Designing a small binder for HigA

The surface covered here, on the killer suppression protein HigA from the FCB group, is mostly helical. It runs from a lysine-rich stretch, past exposed glutamates, to a more hydrophobic patch. The binder, a 73-residue miniprotein, meets it with strands, loops and a helix.

Target sequence: MKITYKNKKLEKSLTDDKELIKTYGELAKKIKQRVKELTEADSLLVISQLPALRLHPYKGNRIGEWSIDIKENWRIIFEIAQDPIPKQDGGGVNLLLITAIEVVSVEDPH

Starting binder sequence: MELEELKEFLKRYSKLLEENKIKVSLKIDDDGNIMVTLKNGKASTFFIQDPEIDEDDAKEVEEVIYFFIKKIR

Backbone model:
Amino acid sequence: MKITYKNKKLEKSLTDDKELIKTYGELAKKIKQRVKELTEADSLLVISQLPALRLHPYKGNRIGEWSIDIKENWRIIFEIAQDPIPKQDGGGVNLLLITAIEVVSVEDPH
Amino acid sequence: MELEELKEFLKRYSKLLEENKIKVSLKIDDDGNIMVTLKNGKASTFFIQDPEIDEDDAKEVEEVIYFFIKKIR
Repeated sequence: MKITYKNKKLEKSLTDDKELIKTYGELAKKIKQRVKELTEADSLLVISQLPALRLHPYKGNRIGEWSIDIKENWRIIFEIAQDPIPKQDGGGVNLLLITAIEVVSVEDPH
Repeated sequence: MELEELKEFLKRYSKLLEENKIKVSLKIDDDGNIMVTLKNGKASTFFIQDPEIDEDDAKEVEEVIYFFIKKIR
């Protein structure tokens, strides 16, 4: 997919091997796998087929944000970088047509 | 050594993959990570794996394999 990042610091922390290791330590290996999986996948549908990633949308005050699991409680949070957001019959997001996302954070929820 | 560790791990599933007519291909990227592609006719999936596979990686690989088998049935 086309991957953009909320800011340059976040981008470097996820795309530069030295910054990745420096920022995330032991998580760096798994984060690299997740970022490459996002990059190589043609759409979010492919991401939904990787069970360990537990792709899901957020609700409430985080509506518009999506999550995939790194490991343990750590997640990559992103938004769909397409406007309008492609919908399927019945009104849900059409994952096959989601081909561009923007990564907004890497976080460990409380 | 790195690629060989992943290949050795995948041998555990060779009978399962063969029984379900799943072809496995491996492609090394310029960072030394491996794209593993599973293919059955027109159905395919992939995942990215560090060549040094750990316990958590092993569980995830198994989950992808079984999920793909379930999908192609």

All structures and binding changes here are computed, and none has been checked by measurement. Every substitution is in the binder, and each variant is built on and compared with the running best, initially the starting design.

1. Quick check on F47M: gain, loss or wash? A predicted wash. In the binder's third strand, phenylalanine and methionine alike only graze target Glu37 and Leu50, so there seems little to lose in the exchange. The starting design stays.

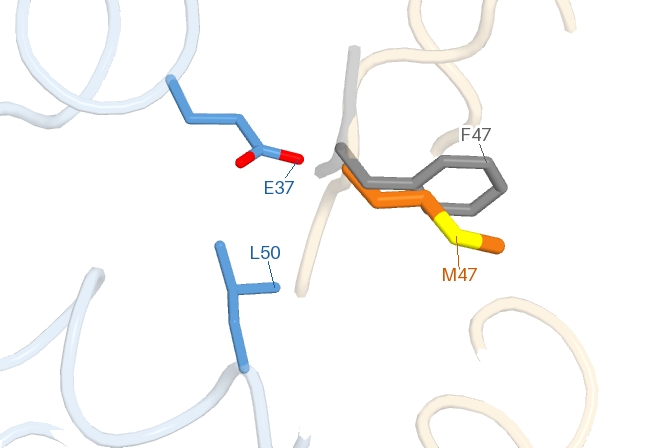
F47M beside target Glu37 and Leu50, with the old side chain gray, the new one orange and target residues blue. Dashes in these pictures mark polar contacts in a single prediction; the text counts only contacts that most of the models share.

2. Does I48A help or harm binding? It is predicted to help, and becomes the running best. Like isoleucine, alanine in this third-strand position lies against target Gln33, Lys36 and Glu37 and makes backbone hydrogen bonds to Gln33 and Glu37. Nearby, binder Asp31 trades its salt bridge to target Lys32 for a backbone hydrogen bond and moves away from the like-charged target Asp17. Perhaps a smaller side chain lets the sheet settle more comfortably.

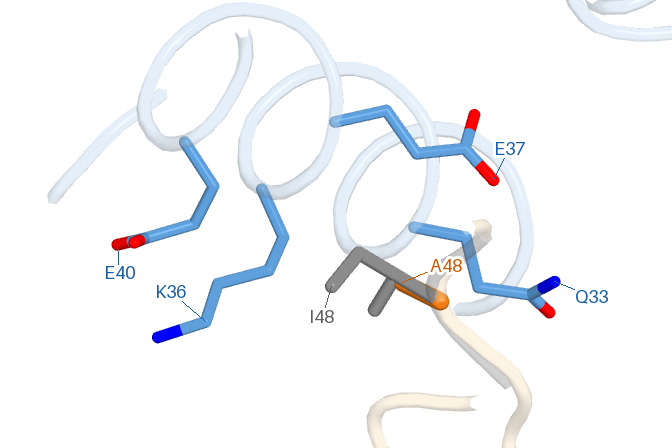
I48A with target Gln33, Lys36, Glu37 and Glu40.

3. With N33W, is binding tightened or loosened? Greatly tightened, by the look of the model. The second-strand asparagine hardly reaches the target, whereas tryptophan rests on target Lys29, Lys32, Gln33 and Lys36. Lysine has a long hydrocarbon stem beneath its charge, and covering those stems probably explains the gain. Trp33 is carried forward.

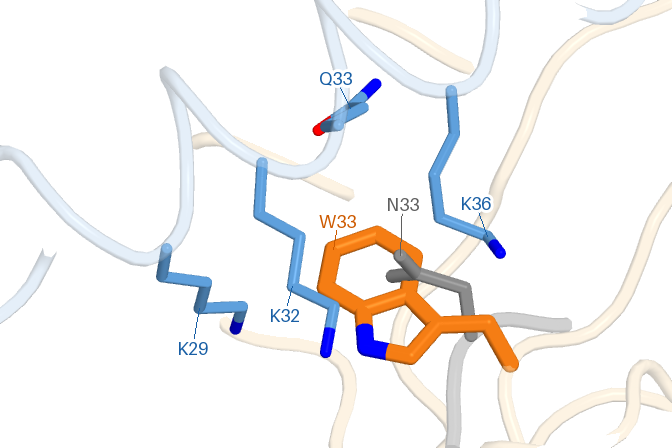
N33W with target Lys29, Lys32, Gln33 and Lys36.

4. Would you keep the variant with S44A and D57N, or drop it? Drop it; predicted binding suffers badly. Binder Ser44 only brushes target Gln49, and alanine loses even that. In the binder's second helix, Asp57 forms salt bridges with target Lys29 and Lys30, which neutral asparagine cannot, and binder Asp54 also lets go of Lys29. The missing charge is the likelier cause, though the substitutions are not separated.

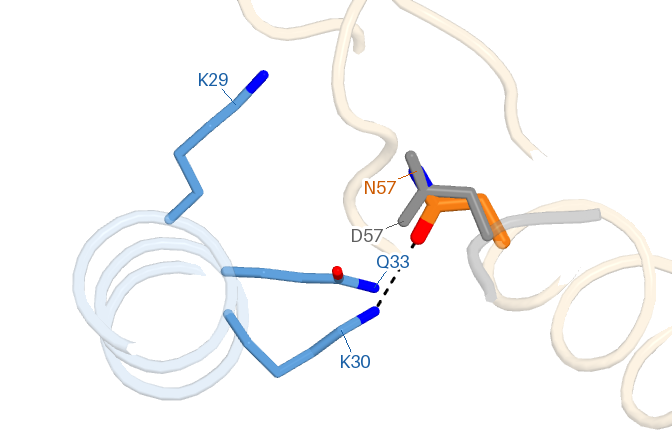
D57N with target Lys29, Lys30 and Gln33.

5. Is binding preserved with F46V, F47Q and A48L? No, the prediction falls sharply, and the variant is set aside. Binder Phe46 spreads over target Glu37, Glu40, Ala41 and Val46, a surface that valine scarcely reaches. Binder Gln47 gains contact with target Leu50, while Leu48 touches more of the helix but loses the backbone hydrogen bond to target Glu37. Both the lost ring and the added bulk could be responsible.

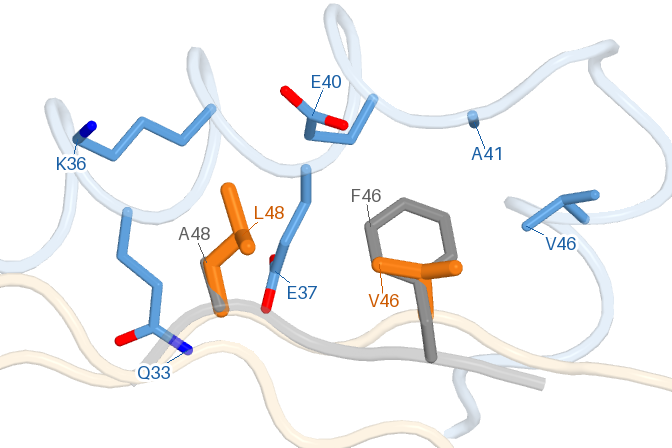
F46V and A48L with target Gln33, Lys36, Glu37, Glu40, Ala41 and Val46.

6. What about D29T: gain, loss or wash? A predicted loss, so Asp29 stays. This first-strand aspartate forms a salt bridge with target Lys36, while threonine only skims it. The lost charge may contribute, but so may threonine's branched shape.

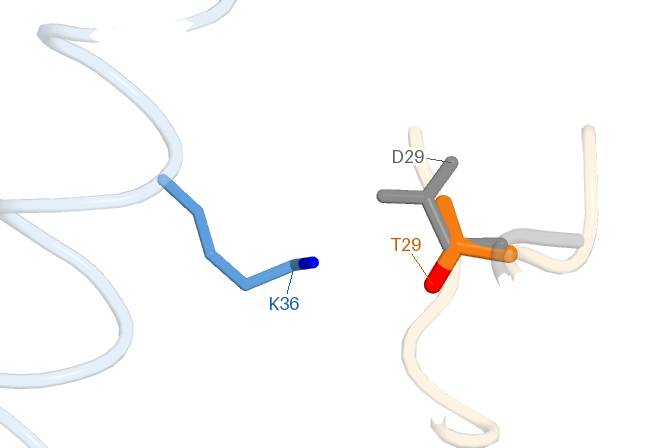
D29T with target Lys36.

7. Do W33L, M35I and E52I together help or harm? They help, in the computation, and give the new running best. Binder Leu33 gives up target Lys29 but still covers Lys32, Gln33 and Lys36. Along the same strand, Ile35 lies on target Lys36, where methionine lay on Glu40. In the binder's loop, Ile52 keeps the backbone hydrogen bond to target Lys29. Snugger packing around Lys36 is plausible, but no single substitution can claim the credit.

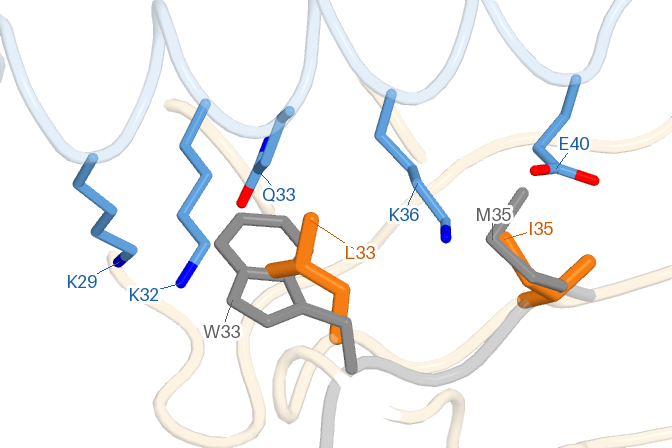
W33L and M35I with target Lys29, Lys32, Gln33, Lys36 and Glu40.

8. With F46M, V64E and K71Q, does the grip tighten or loosen? It loosens greatly in the model, and none is kept. Of the target residues under the ring, methionine retains only Val46. On the binder's second helix, Glu64 presses a charge against nonpolar target Leu50 and Pro51, which valine merely grazes, and Gln71 loses lysine's contact with target Gln49. Any of these could be costly.

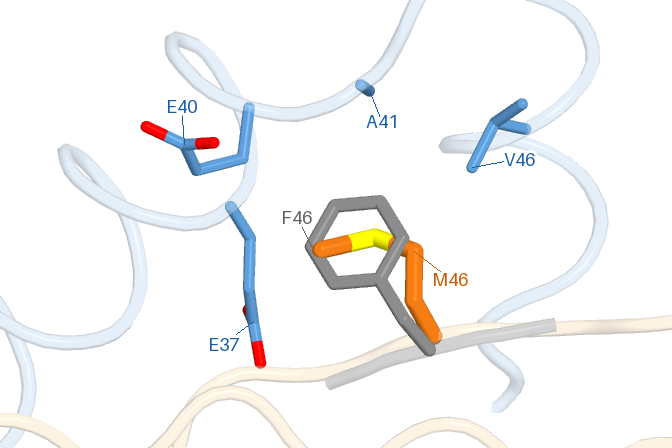
F46M with target Glu37, Glu40, Ala41 and Val46.

9. Keep D54W or drop it? Drop it; binding is expected to suffer. The loop aspartate pairs with target Lys29, whereas tryptophan finds no lasting contact. A large side chain apparently cannot make up for a salt bridge when it has nothing to rest on.

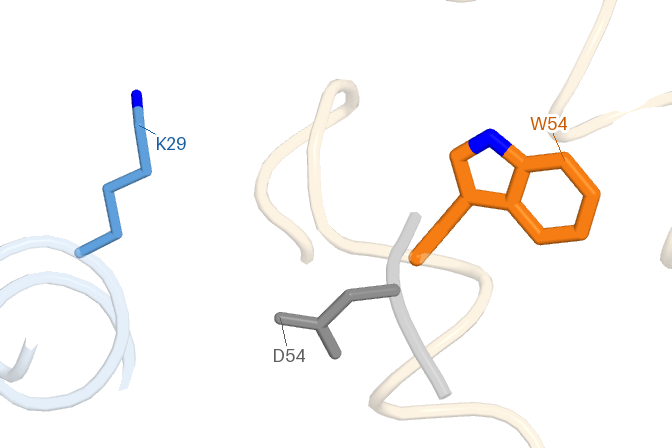
D54W with target Lys29.

10. Does binding survive V64T? Yes, it is essentially preserved in the prediction. Threonine is about valine's size and just as lightly touches target Leu50 and Pro51. A new salt bridge between binder Glu63 and target Arg54 brings no evident benefit, and Val64 stays.

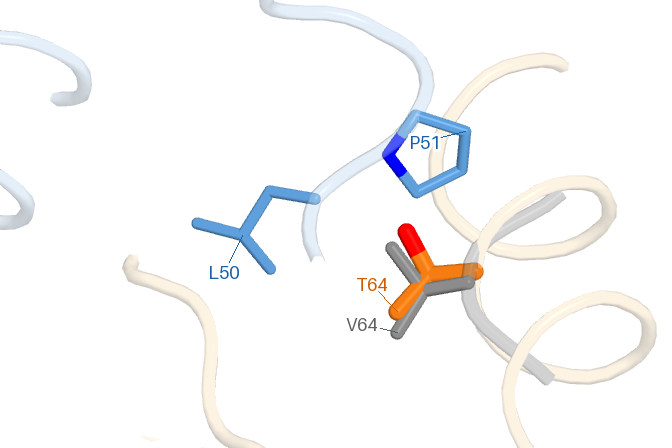
V64T with target Leu50 and Pro51.

11. Is S44T a gain, a loss or a wash? A computed wash, leaving the running best unchanged. Either small hydroxyl side chain only brushes target Gln49 from the third strand, suggesting that this position is peripheral.

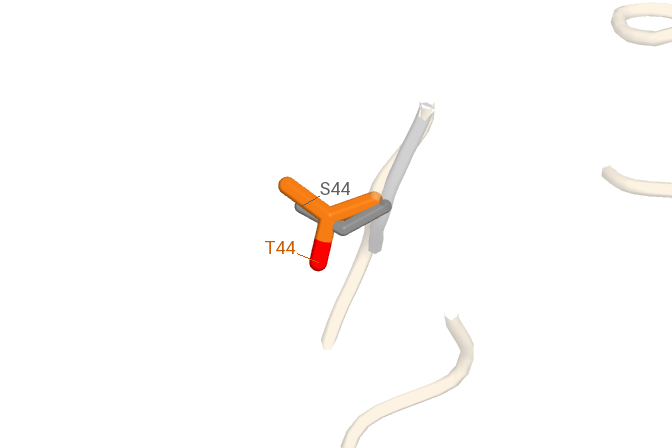
S44T, with no target residue close enough to be drawn.

12. Do M1S and V61I help or harm? They are predicted to help, and both are carried forward. Neither the binder's first residue nor position 61 in its second helix has steady target contact, before or after. The contacts do not explain this gain.

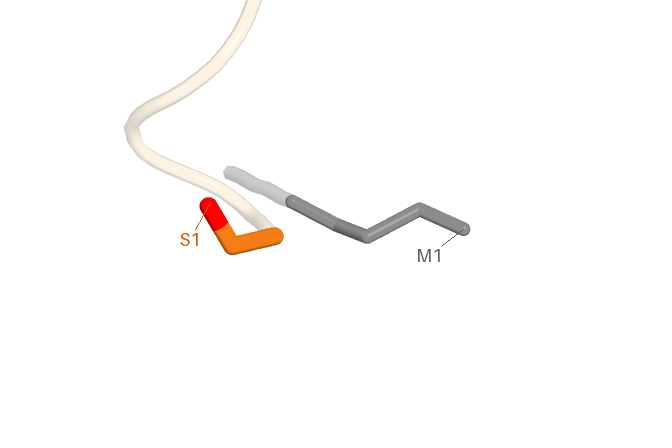
M1S, with no target residue close enough to be drawn.

13. With D29S and E63L, is binding tighter or looser? Seemingly neither, in the model, so neither is adopted. Binder Ser29 loses the salt bridge to target Lys36 but also escapes the like charge of target Glu40, and Leu63 has less contact with target Pro51 than glutamate has. Threonine at 29 removes the charge too and fares worse, so charge alone is an incomplete explanation. The side chain's shape may matter, or Leu63 may compensate.

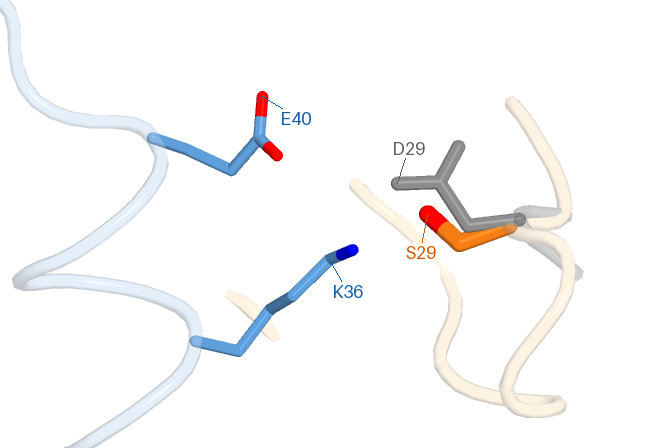
D29S with target Lys36 and Glu40.

14. Would you keep F46W? Either way, predicted binding hardly shifts, and Phe46 stays. Tryptophan covers the same target Glu37, Glu40, Ala41 and Val46. Set beside the variants carrying valine or methionine here, this suggests that a broad aromatic face suits the site, with no reward for extra size.

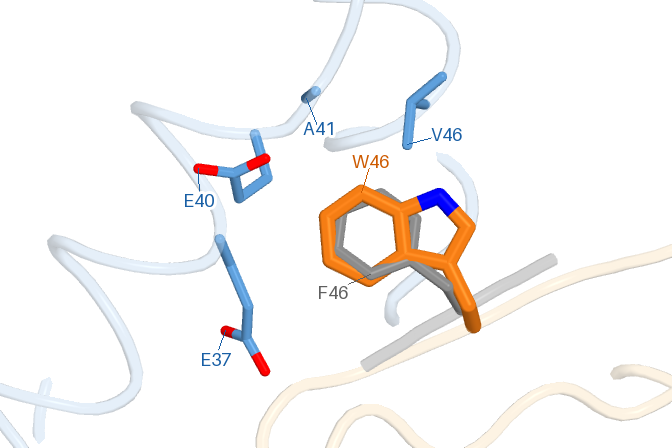
F46W with target Glu37, Glu40, Ala41 and Val46.

15. Is binding preserved with E63S? Yes, essentially, as modelled. Serine sits against target Pro51 just as glutamate does, so this helix position appears to need neither length nor charge. The running best stands.

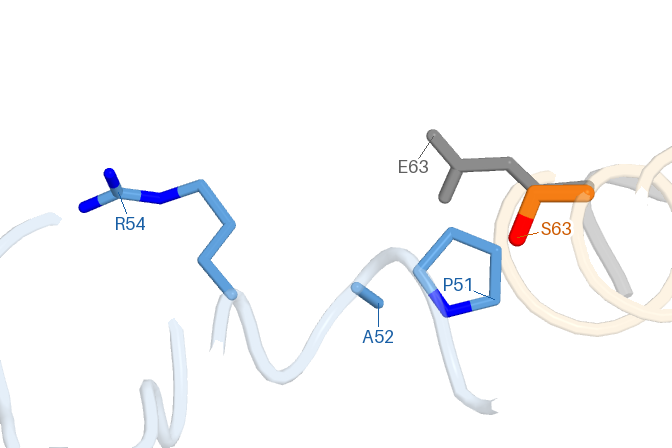
E63S with target Pro51, Ala52 and Arg54.

16. And F47D with E60R: gain, loss or wash? A large predicted loss, and both are discarded. Binder Glu60 forms salt bridges with target Lys30 and Arg34 and lies against Ala52, while Phe47 only grazes the target. The variant cannot be placed reliably, so its new contacts are unknown. Arginine would plausibly be repelled by those positive residues, and aspartate could unsettle the binder's strand.

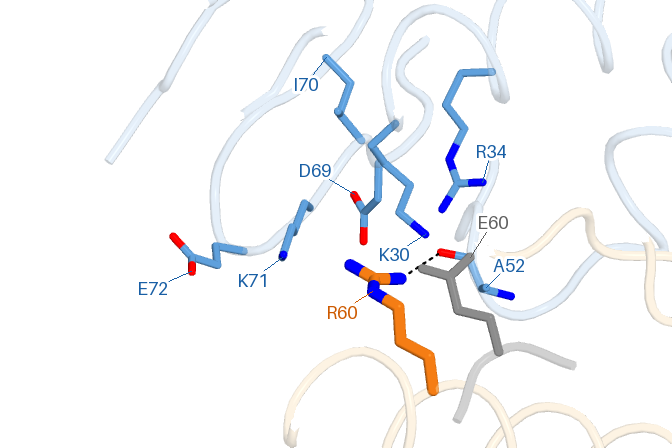
E60R with target Lys30, Arg34, Ala52, Asp69, Ile70, Lys71 and Glu72.

17. Does L33V help or harm? Neither, really, in the prediction, and Leu33 stays. Valine loses target Gln33 but still lies on Lys32 and Lys36, which suggests that even a modest nonpolar side chain can cover those stems.

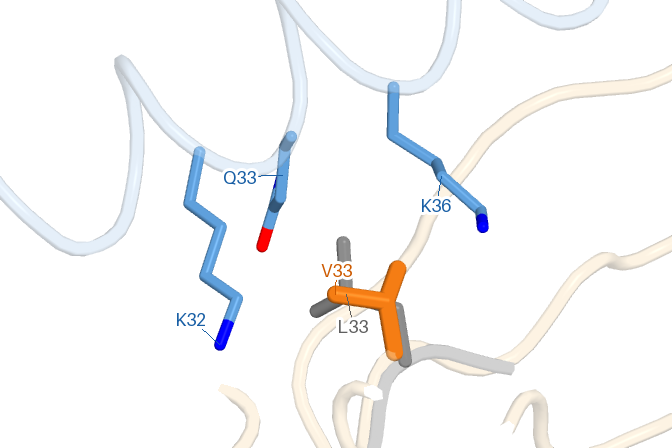
L33V with target Lys32, Gln33 and Lys36.

The best design overall is variant 12, which carries M1S, N33L, M35I, I48A, E52I and V61I. It is predicted to bind far better than the start, with a confidently modelled interface.

Final binder sequence: SELEELKEFLKRYSKLLEENKIKVSLKIDDDGLIIVTLKNGKASTFFAQDPIIDEDDAKEIEEVIYFFIKKIR

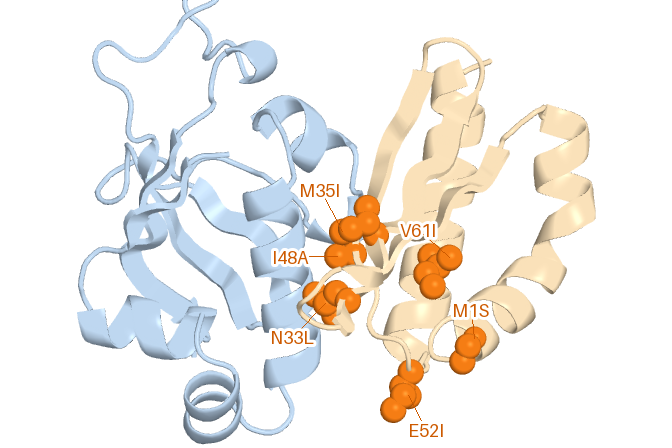
The final complex, with the target pale blue, the binder pale orange and side chains that differ from the start as orange spheres.

So what does HigA want from a binder? The predictions favor negative charges at binder positions 54, 57 and 60, facing target Lys29, Lys30 and Arg34. Position 54 is tested alone, while the evidence for the others comes from combined substitutions. Binder Asp29 and Asp31 also pair with target Lys36, though Asp29 may be replaceable.

Alongside those charges, the predictions favor a nonpolar side chain at binder position 33 over the stems of target Lys32 and Lys36, with Ile35 beside it. They favor a small residue at 48, whose backbone bonds to target Glu37, and an aromatic ring at 46, reaching target Ala41 and Val46. Binder positions 44, 47, 63 and 64 accept the single substitutions tried. The changes to avoid, on these predictions, are neutralizing or reversing the acidic cluster, threonine at 29 and, less certainly, removing the ring at 46, restoring bulk at 48 or pushing a charge against target Leu50 and Pro51.